Client: The target is an ABM domain-containing protein from Ilumatobacter, with this sequence: MTLMLAHEDYVQRGRRNYGQIMLIVAGSIITESGGREPFFNAVQPMVSATREEPGCHEYAFTPDPTDDNRVLLYELWEDQAALDRHFSSAHMADWQEKRKCLAIARASIKKYTISSVADLG

The starting design is a 70-residue minibinder: MTKAELFKKNDEILKRIKEVLKIEDKAERRAKAAEVEAEYEAYKAENPEQLIPYWTEAMMFESFFRIAMQ

Predicted starting complex, target first:
């Protein structure tokens, strides 16, 4: 791979205005005490299936290293149609049922419409 | 409302919009979707703080209403 190929890849990503409006879904989920590990165990099948969906670019639940009851969520979607198909999926229906038994106290999650992207690394 | 009562209400609304999504006639589907959306908005207005922790339902409802209005 040459330097010219790497440069063209960077320029292609910088031309997102020609393509699609991507979406970020991000935020945090607070569990009750001791609830975070059962949450991670229960969510893994849905995460694995979601990462295989067309139009899913990122899908992650990660622990907050400074708060044992806090889970950080980050999702990157190609467009609204991809996100809509995700919510209609069987693995999301299964997750909807599973999470009723989890010790989730609250969540603060937002959907962001991306207006621009710059590659910082 | 208790957590169990909130889940039950959310399931009832979710069941209704999923049935609406099966309606093939556009005018009928859109009219029925508007009815379910009005009920959801009234329910949300009565219980705003209790719905915030259940983000999955909020996004699912937004998605399903969007699809039903197409």

How does it sit on the target?

Consultant: All the structures and outcomes here are computed, not measured in experiments. The binder mainly uses helix 4. Its Trp55 rests on the target's strand residues Ile29, Ala107 and Ile109, while its Met59, Met60, Ser63 and Phe64 gather around Phe87 on a target helix. Binder Glu57, Glu62 and Arg66 form salt bridges with target Arg99, Lys111 and Asp84, respectively. From helix 1, Phe7 and Asp11 reach target Lys100.

Client: Is Glu62Val tolerated without loss of affinity?

Consultant: No, predicted affinity falls sharply. Glu62 on helix 4 pairs with target Lys111, and valine is too short and uncharged to replace it. The variant has no reliable pose, so blaming the missing salt bridge is an inference. The starting design remains the working design.

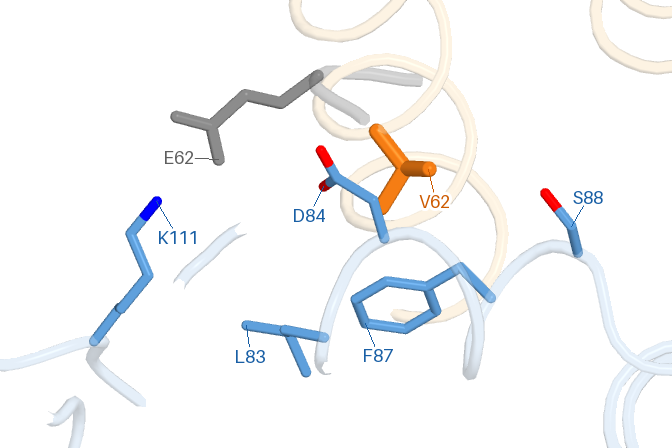
Glu62Val laid onto the earlier pose, with the old side chain gray, the new one orange, and target residues including Phe87 and Lys111 blue. In every panel, a dashed line is a polar contact in that particular model; the text goes by what most predictions agree on, which may be fewer bonds.

Client: Would Thr56Val disrupt binding to the target?

Consultant: No, it greatly enhances predicted binding and joins the working design. Thr56 on helix 4 only grazes the target, whereas valine settles against target Trp95, Gln96 and Arg99. Binder Trp55 also gains target Arg99 and Ile104, though a few contacts elsewhere go. Exchanging a hydroxyl for a methyl keeps the shape and probably suits the greasy ring and side-chain stems here.

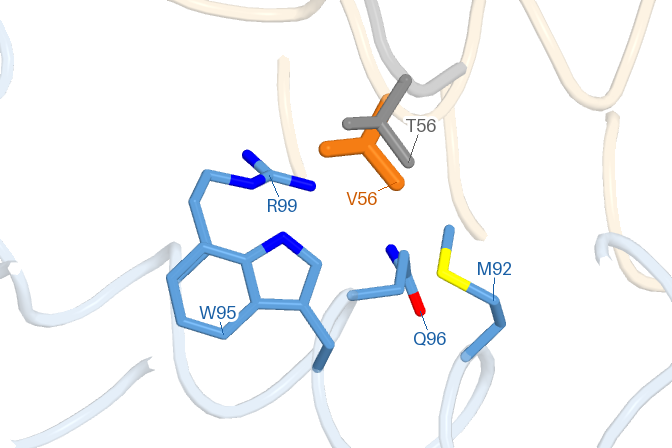
Thr56Val beside target Met92, Trp95, Gln96 and Arg99.

Client: Does Val56Thr with Met59Ile improve complementarity at the interface?

Consultant: No, modelled binding becomes much worse. On helix 4, Ile59 adds contact with target Val25, but Thr56 gives up the valine's packing, and binder Glu57 loses its hydrogen bond to target Gln96. Since this reverses the previous edit, threonine is the likelier cause.

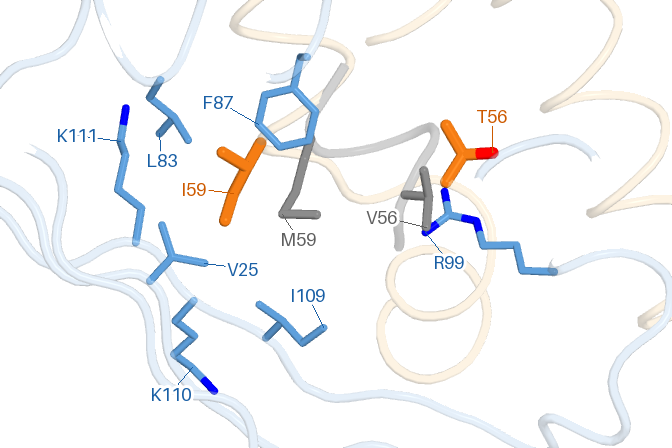
Val56Thr and Met59Ile with target residues including Val25, Phe87 and Arg99.

Client: Is the design with Leu14Tyr and Glu57His predicted to strengthen or weaken binding?

Consultant: It is predicted to weaken it greatly. Position 14 on helix 1 stays at the fringe. On helix 4, Glu57 has a salt bridge to target Arg99 and a hydrogen bond to Gln96; histidine makes neither and lies against target Phe87 in a shifted pose. Losing those polar links plausibly hurts, though the edits aren't separated.

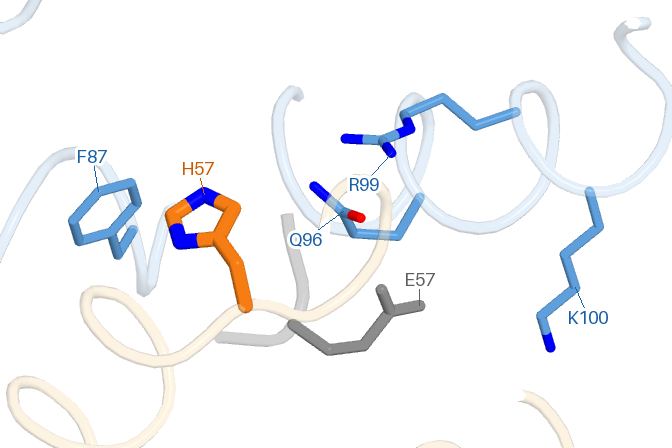
Glu57His with target Phe87, Gln96, Arg99 and Lys100.

Client: What would you expect Leu51Asp to do to the strength of binding, if anything?

Consultant: I would expect it to weaken binding a great deal. Neither residue at this helix 3 position keeps a contact with the target, so direct contacts don't explain it. The pose shifts, however, and binder Trp55 loses target Ile29, Arg99 and Ile104. Leucine may help hold the structure that presents the tryptophan.

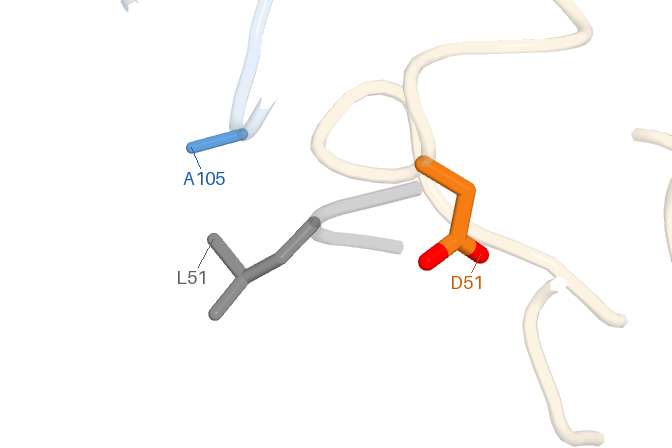
Leu51Asp with target Ala105.

Client: Is Phe7Leu tolerated without loss of affinity?

Consultant: Yes, predicted affinity is about unchanged. Phe7 on helix 1 lies against target Arg99 and Lys100, and leucine keeps only Lys100. The aromatic ring seems dispensable, but the edit isn't carried forward.

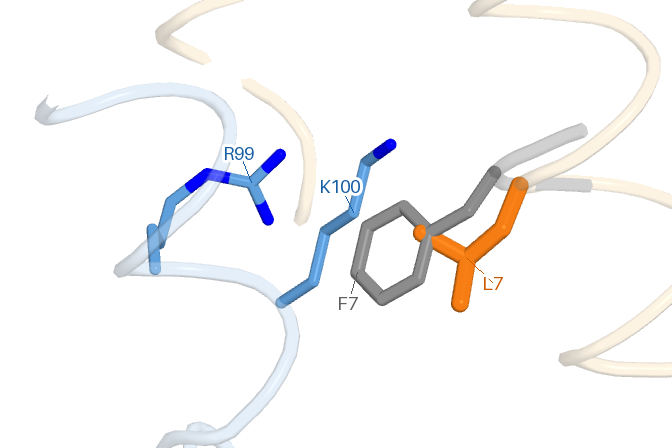
Phe7Leu beside target Arg99 and Lys100.

Client: Would Phe7Gln together with Met59Gly disrupt binding?

Consultant: No, the pair enhances predicted binding, and both enter the working design. Gln7 still rests on target Lys100, and its amide adds a hydrogen bond to that residue's backbone. Gly59 surrenders most of methionine's contact with target Phe87, while binder Ile52 and Ser63 gain packing on target Ala107 and Asp84, respectively. The new bond, the reduced bulk or both could be responsible.

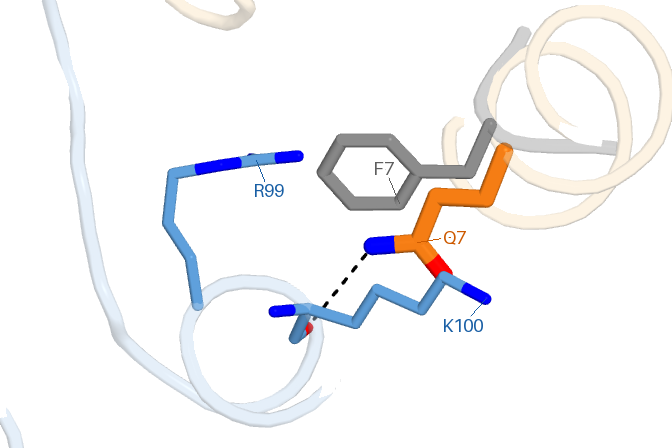
Phe7Gln beside target Arg99 and Lys100.

Client: Do Trp55Phe and Gly59Asp improve the fit to the target?

Consultant: No, computed binding worsens severely. Trp55 on helix 4 spans target Ile29, Phe39, Arg99, Ile104, Ala107 and Ile109, while the smaller phenylalanine only brushes Gln96 and Arg99. Binder Asp59 gains a salt bridge to target Lys111, which doesn't rescue the design. Vacating that largely hydrophobic patch probably matters, though aspartate may contribute.

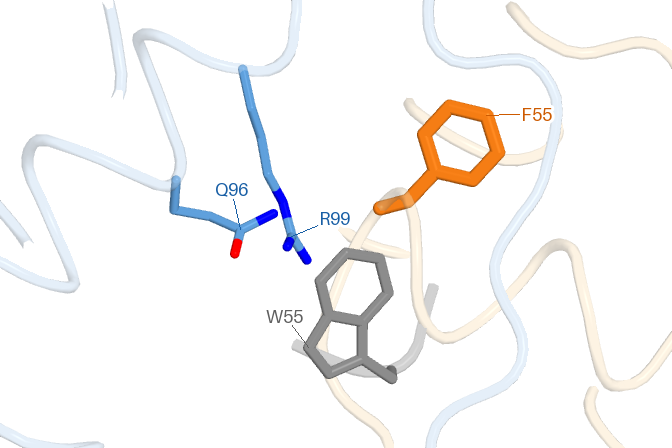
Trp55Phe with target Gln96 and Arg99, the old binder laid onto the new pose.

Client: Are Tyr54Met and Phe64Leu predicted to strengthen or weaken binding?

Consultant: They are predicted to weaken it substantially. Tyr54, in the loop before helix 4, leans on target Arg99, and methionine loses that contact. Phe64 on helix 4 covers target Phe87 and Ser88, whereas leucine scarcely reaches Ser88. Either ring, or both, may supply a broad surface that its replacement lacks.

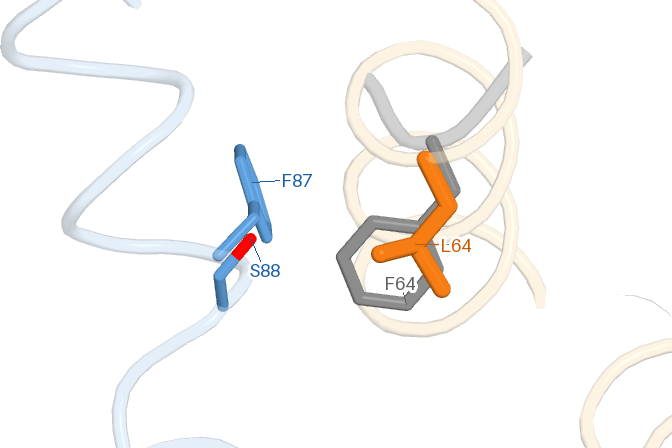
Phe64Leu beside target Phe87 and Ser88.

Client: What effect, if any, do you expect from Lys3Arg?

Consultant: Probably none, as predicted binding stays about level. Both positive side chains only skim the target near Leu102 from helix 1, so little seems to be at stake. The working design keeps lysine.

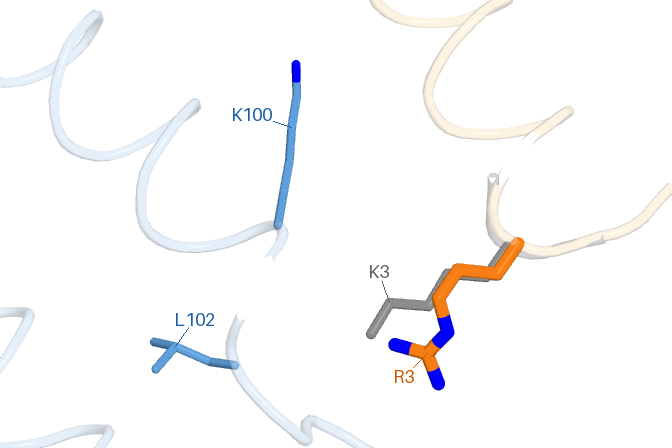
Lys3Arg with target Lys100 and Leu102.

Client: Can the binder take Ser63Asn without losing affinity?

Consultant: No, it loses much of its predicted affinity. Ser63 on helix 4 hydrogen-bonds to target Asp84 and fits against Asp84 and Phe87. Asparagine is also polar but may be too large for this spot. No dependable pose emerges to confirm that.

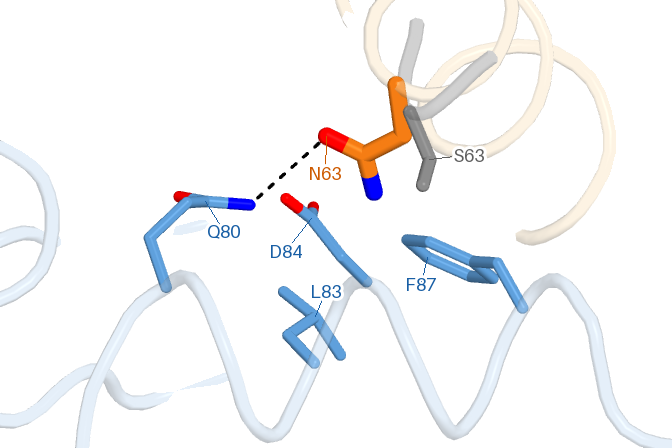
Ser63Asn with target Gln80, Leu83, Asp84 and Phe87.

Client: Would Arg66Gln disrupt binding?

Consultant: Yes, modelled binding is badly disrupted. Arg66 on helix 4 lies along target Gln80 and forms a salt bridge with Asp84, despite the like charge of target Lys111 nearby. The variant's placement is uncertain, but glutamine is shorter and neutral, which suggests that arginine's contacts outweigh any repulsion.

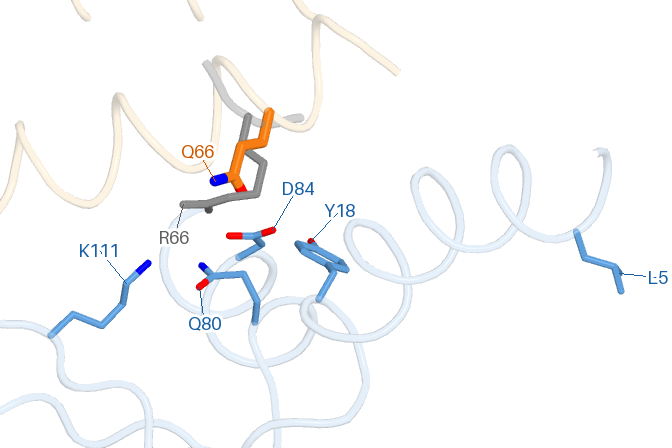
Arg66Gln with target residues including Gln80, Asp84 and Lys111.

Client: Does Ile52Gln improve complementarity at the interface?

Consultant: Yes, predicted binding improves, and the working design takes the edit. Both residues touch target Ala107 from helix 3, so that contact doesn't explain the gain. Elsewhere, binder Pro53 now meets target Ile104, and binder Lys3 hydrogen-bonds to the backbone of target Leu102. Glutamine may let this edge seat better.

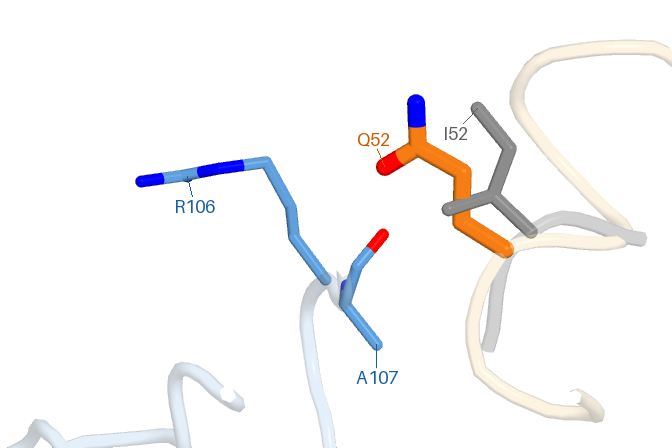
Ile52Gln beside target Arg106 and Ala107.

Client: Should Val56Phe with Gly59Leu strengthen or weaken binding?

Consultant: The prediction is much weaker binding. Both larger helix 4 residues touch more of the target: Phe56 adds Phe87 and Met92, and Leu59 reaches target Val25 and Phe87. But binder Asp11 and Glu57 lose their hydrogen bonds to target Gln96, and binder Trp55 loses target Phe39. Bulk at either position may push neighbouring contacts apart.

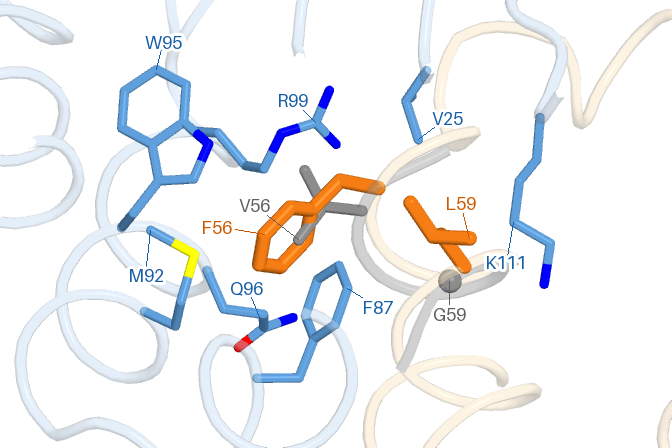
Val56Phe and Gly59Leu with target residues including Val25, Phe87, Met92 and Gln96.

Client: What would you expect from Tyr54Glu plus Ser63Phe?

Consultant: I would expect far weaker binding. Loop residue Tyr54 now only grazes target Arg99, while binder Ser63 holds its hydrogen bond to target Asp84. Phenylalanine cannot make that bond and probably crowds the site, in keeping with Ser63Asn. With two edits and no trustworthy pose, that remains tentative.

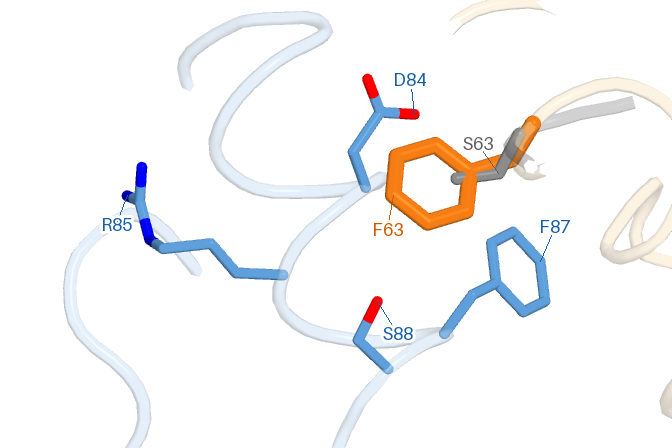
Ser63Phe laid onto the earlier pose, with target Asp84, Arg85, Phe87 and Ser88.

Client: Is Leu14Phe tolerated without loss of affinity?

Consultant: Yes, computed affinity stays about the same, and the edit isn't kept. From helix 1, phenylalanine presses on target Gln96, which leucine hardly reaches. However, binder Asp11 loses its hydrogen bond to Gln96, and binder Met60 and Phe64 lose some packing, so the changes may cancel.

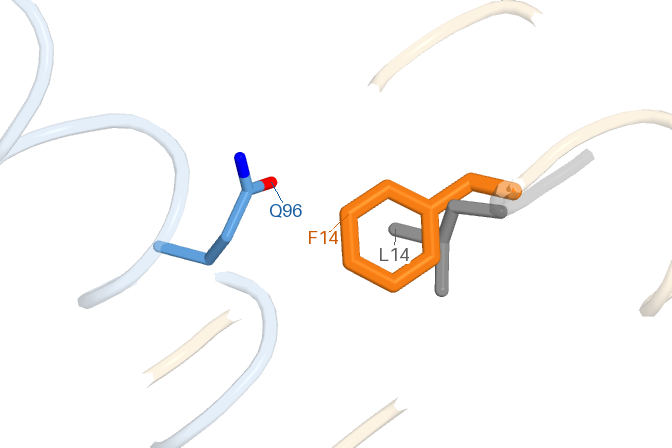
Leu14Phe beside target Gln96.

Client: Would Ile13Leu with Tyr54Phe disrupt binding?

Consultant: No, predicted binding looks undisturbed. Position 13 on helix 1 makes no lasting target contact either way, and both rings at loop position 54 merely brush target Arg99. The tyrosine hydroxyl appears unnecessary. Neither edit is carried forward.

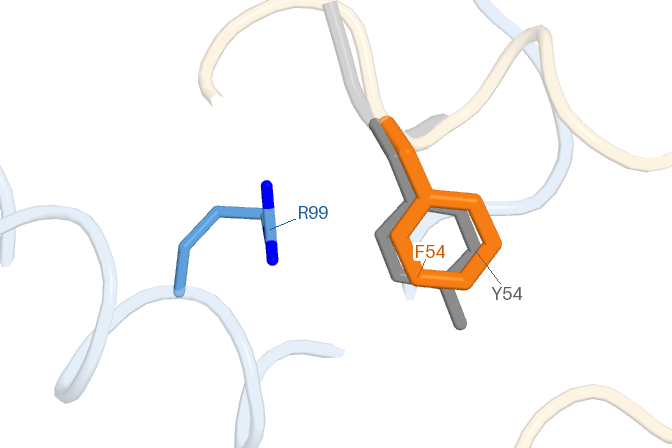
Tyr54Phe with target Arg99.

Client: Do Gln7Met and Glu62Arg improve complementarity?

Consultant: No, modelled binding worsens. Met7 keeps contact with target Lys100 but lacks glutamine's hydrogen bond to its backbone. Arg62 loses the salt bridge to target Lys111 and finds no stable partner. Either loss could matter, and the second agrees with Glu62Val.

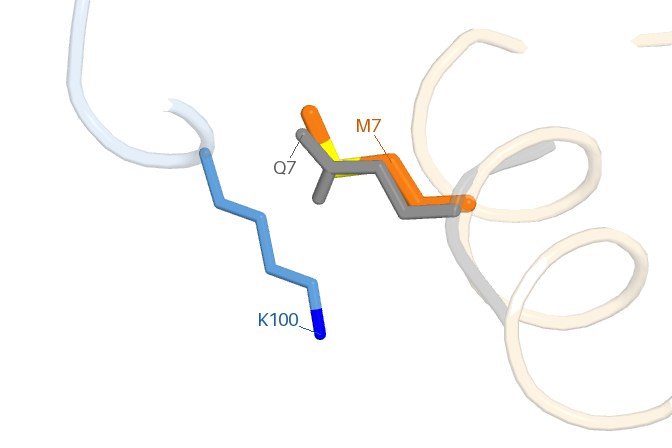
Gln7Met beside target Lys100.

Client: Is Ile67Val predicted to strengthen or weaken binding?

Consultant: Neither; predicted binding stays about the same. Near the end of helix 4, both side chains rest on target Asp84, so isoleucine's extra carbon seems to add little. The working design keeps Ile67.

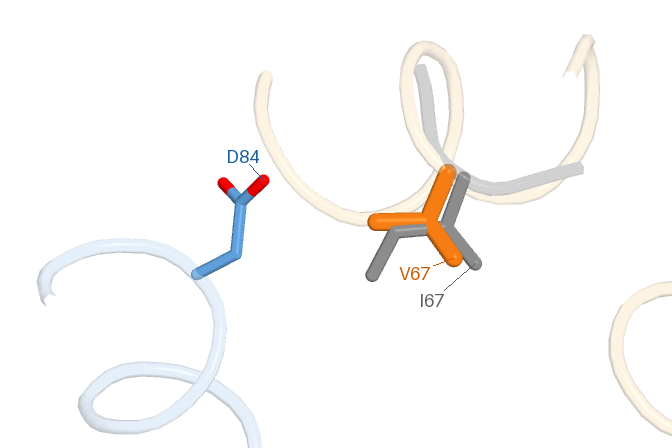
Ile67Val beside target Asp84.

Client: Which design comes out best overall?

Consultant: The one carrying Phe7Gln, Ile52Gln, Thr56Val and Met59Gly. Its interface is confidently modelled, and its predicted binding is far better than the starting design's. Its sequence is: MTKAELQKKNDEILKRIKEVLKIEDKAERRAKAAEVEAEYEAYKAENPEQLQPYWVEAGMFESFFRIAMQ

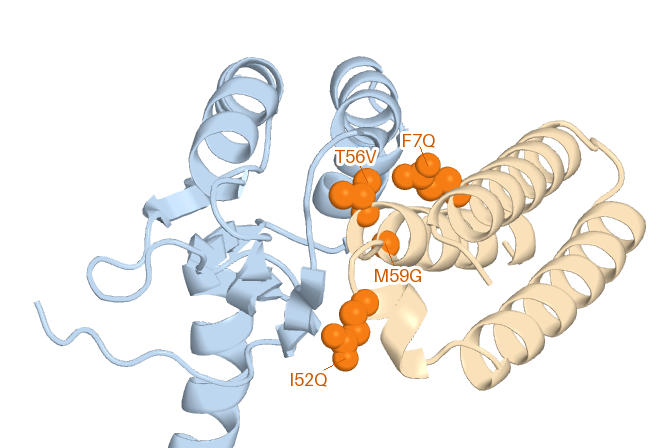
The final complex, with the target pale blue, the binder pale orange, and side chains that differ from the start as orange spheres.

Client: So what does this target want from a binder?

Consultant: The predictions favor a hydrophobic face on helix 4, bordered by matched polar groups. Binder Trp55 supplies a large ring for the patch around target Ile29, Phe39 and Ile109. Position 56 does best with compact, nonpolar valine against target Trp95, Gln96 and Arg99, and binder Met60 and Phe64 cover target Phe87.

Around that face, they favor binder glutamates at 57 and 62 opposite target Arg99 and Lys111, with a small serine at 63 and arginine at 66 for target Asp84. Glutamine helps at binder position 52. Gln7, which bonds to the target backbone, and Gly59 are supported only as a pair.

The predictions argue against removing the salt bridges, enlarging Ser63 or putting aspartate at 51. Designs that shrink Trp55 or Phe64, or add bulk at 56 and 59, also fare poorly, though that evidence comes from paired edits. Conservative edits at binder positions 3, 13, 14, 54 and 67 change little. Extra contact seems to help only when the existing packing and polar links largely survive.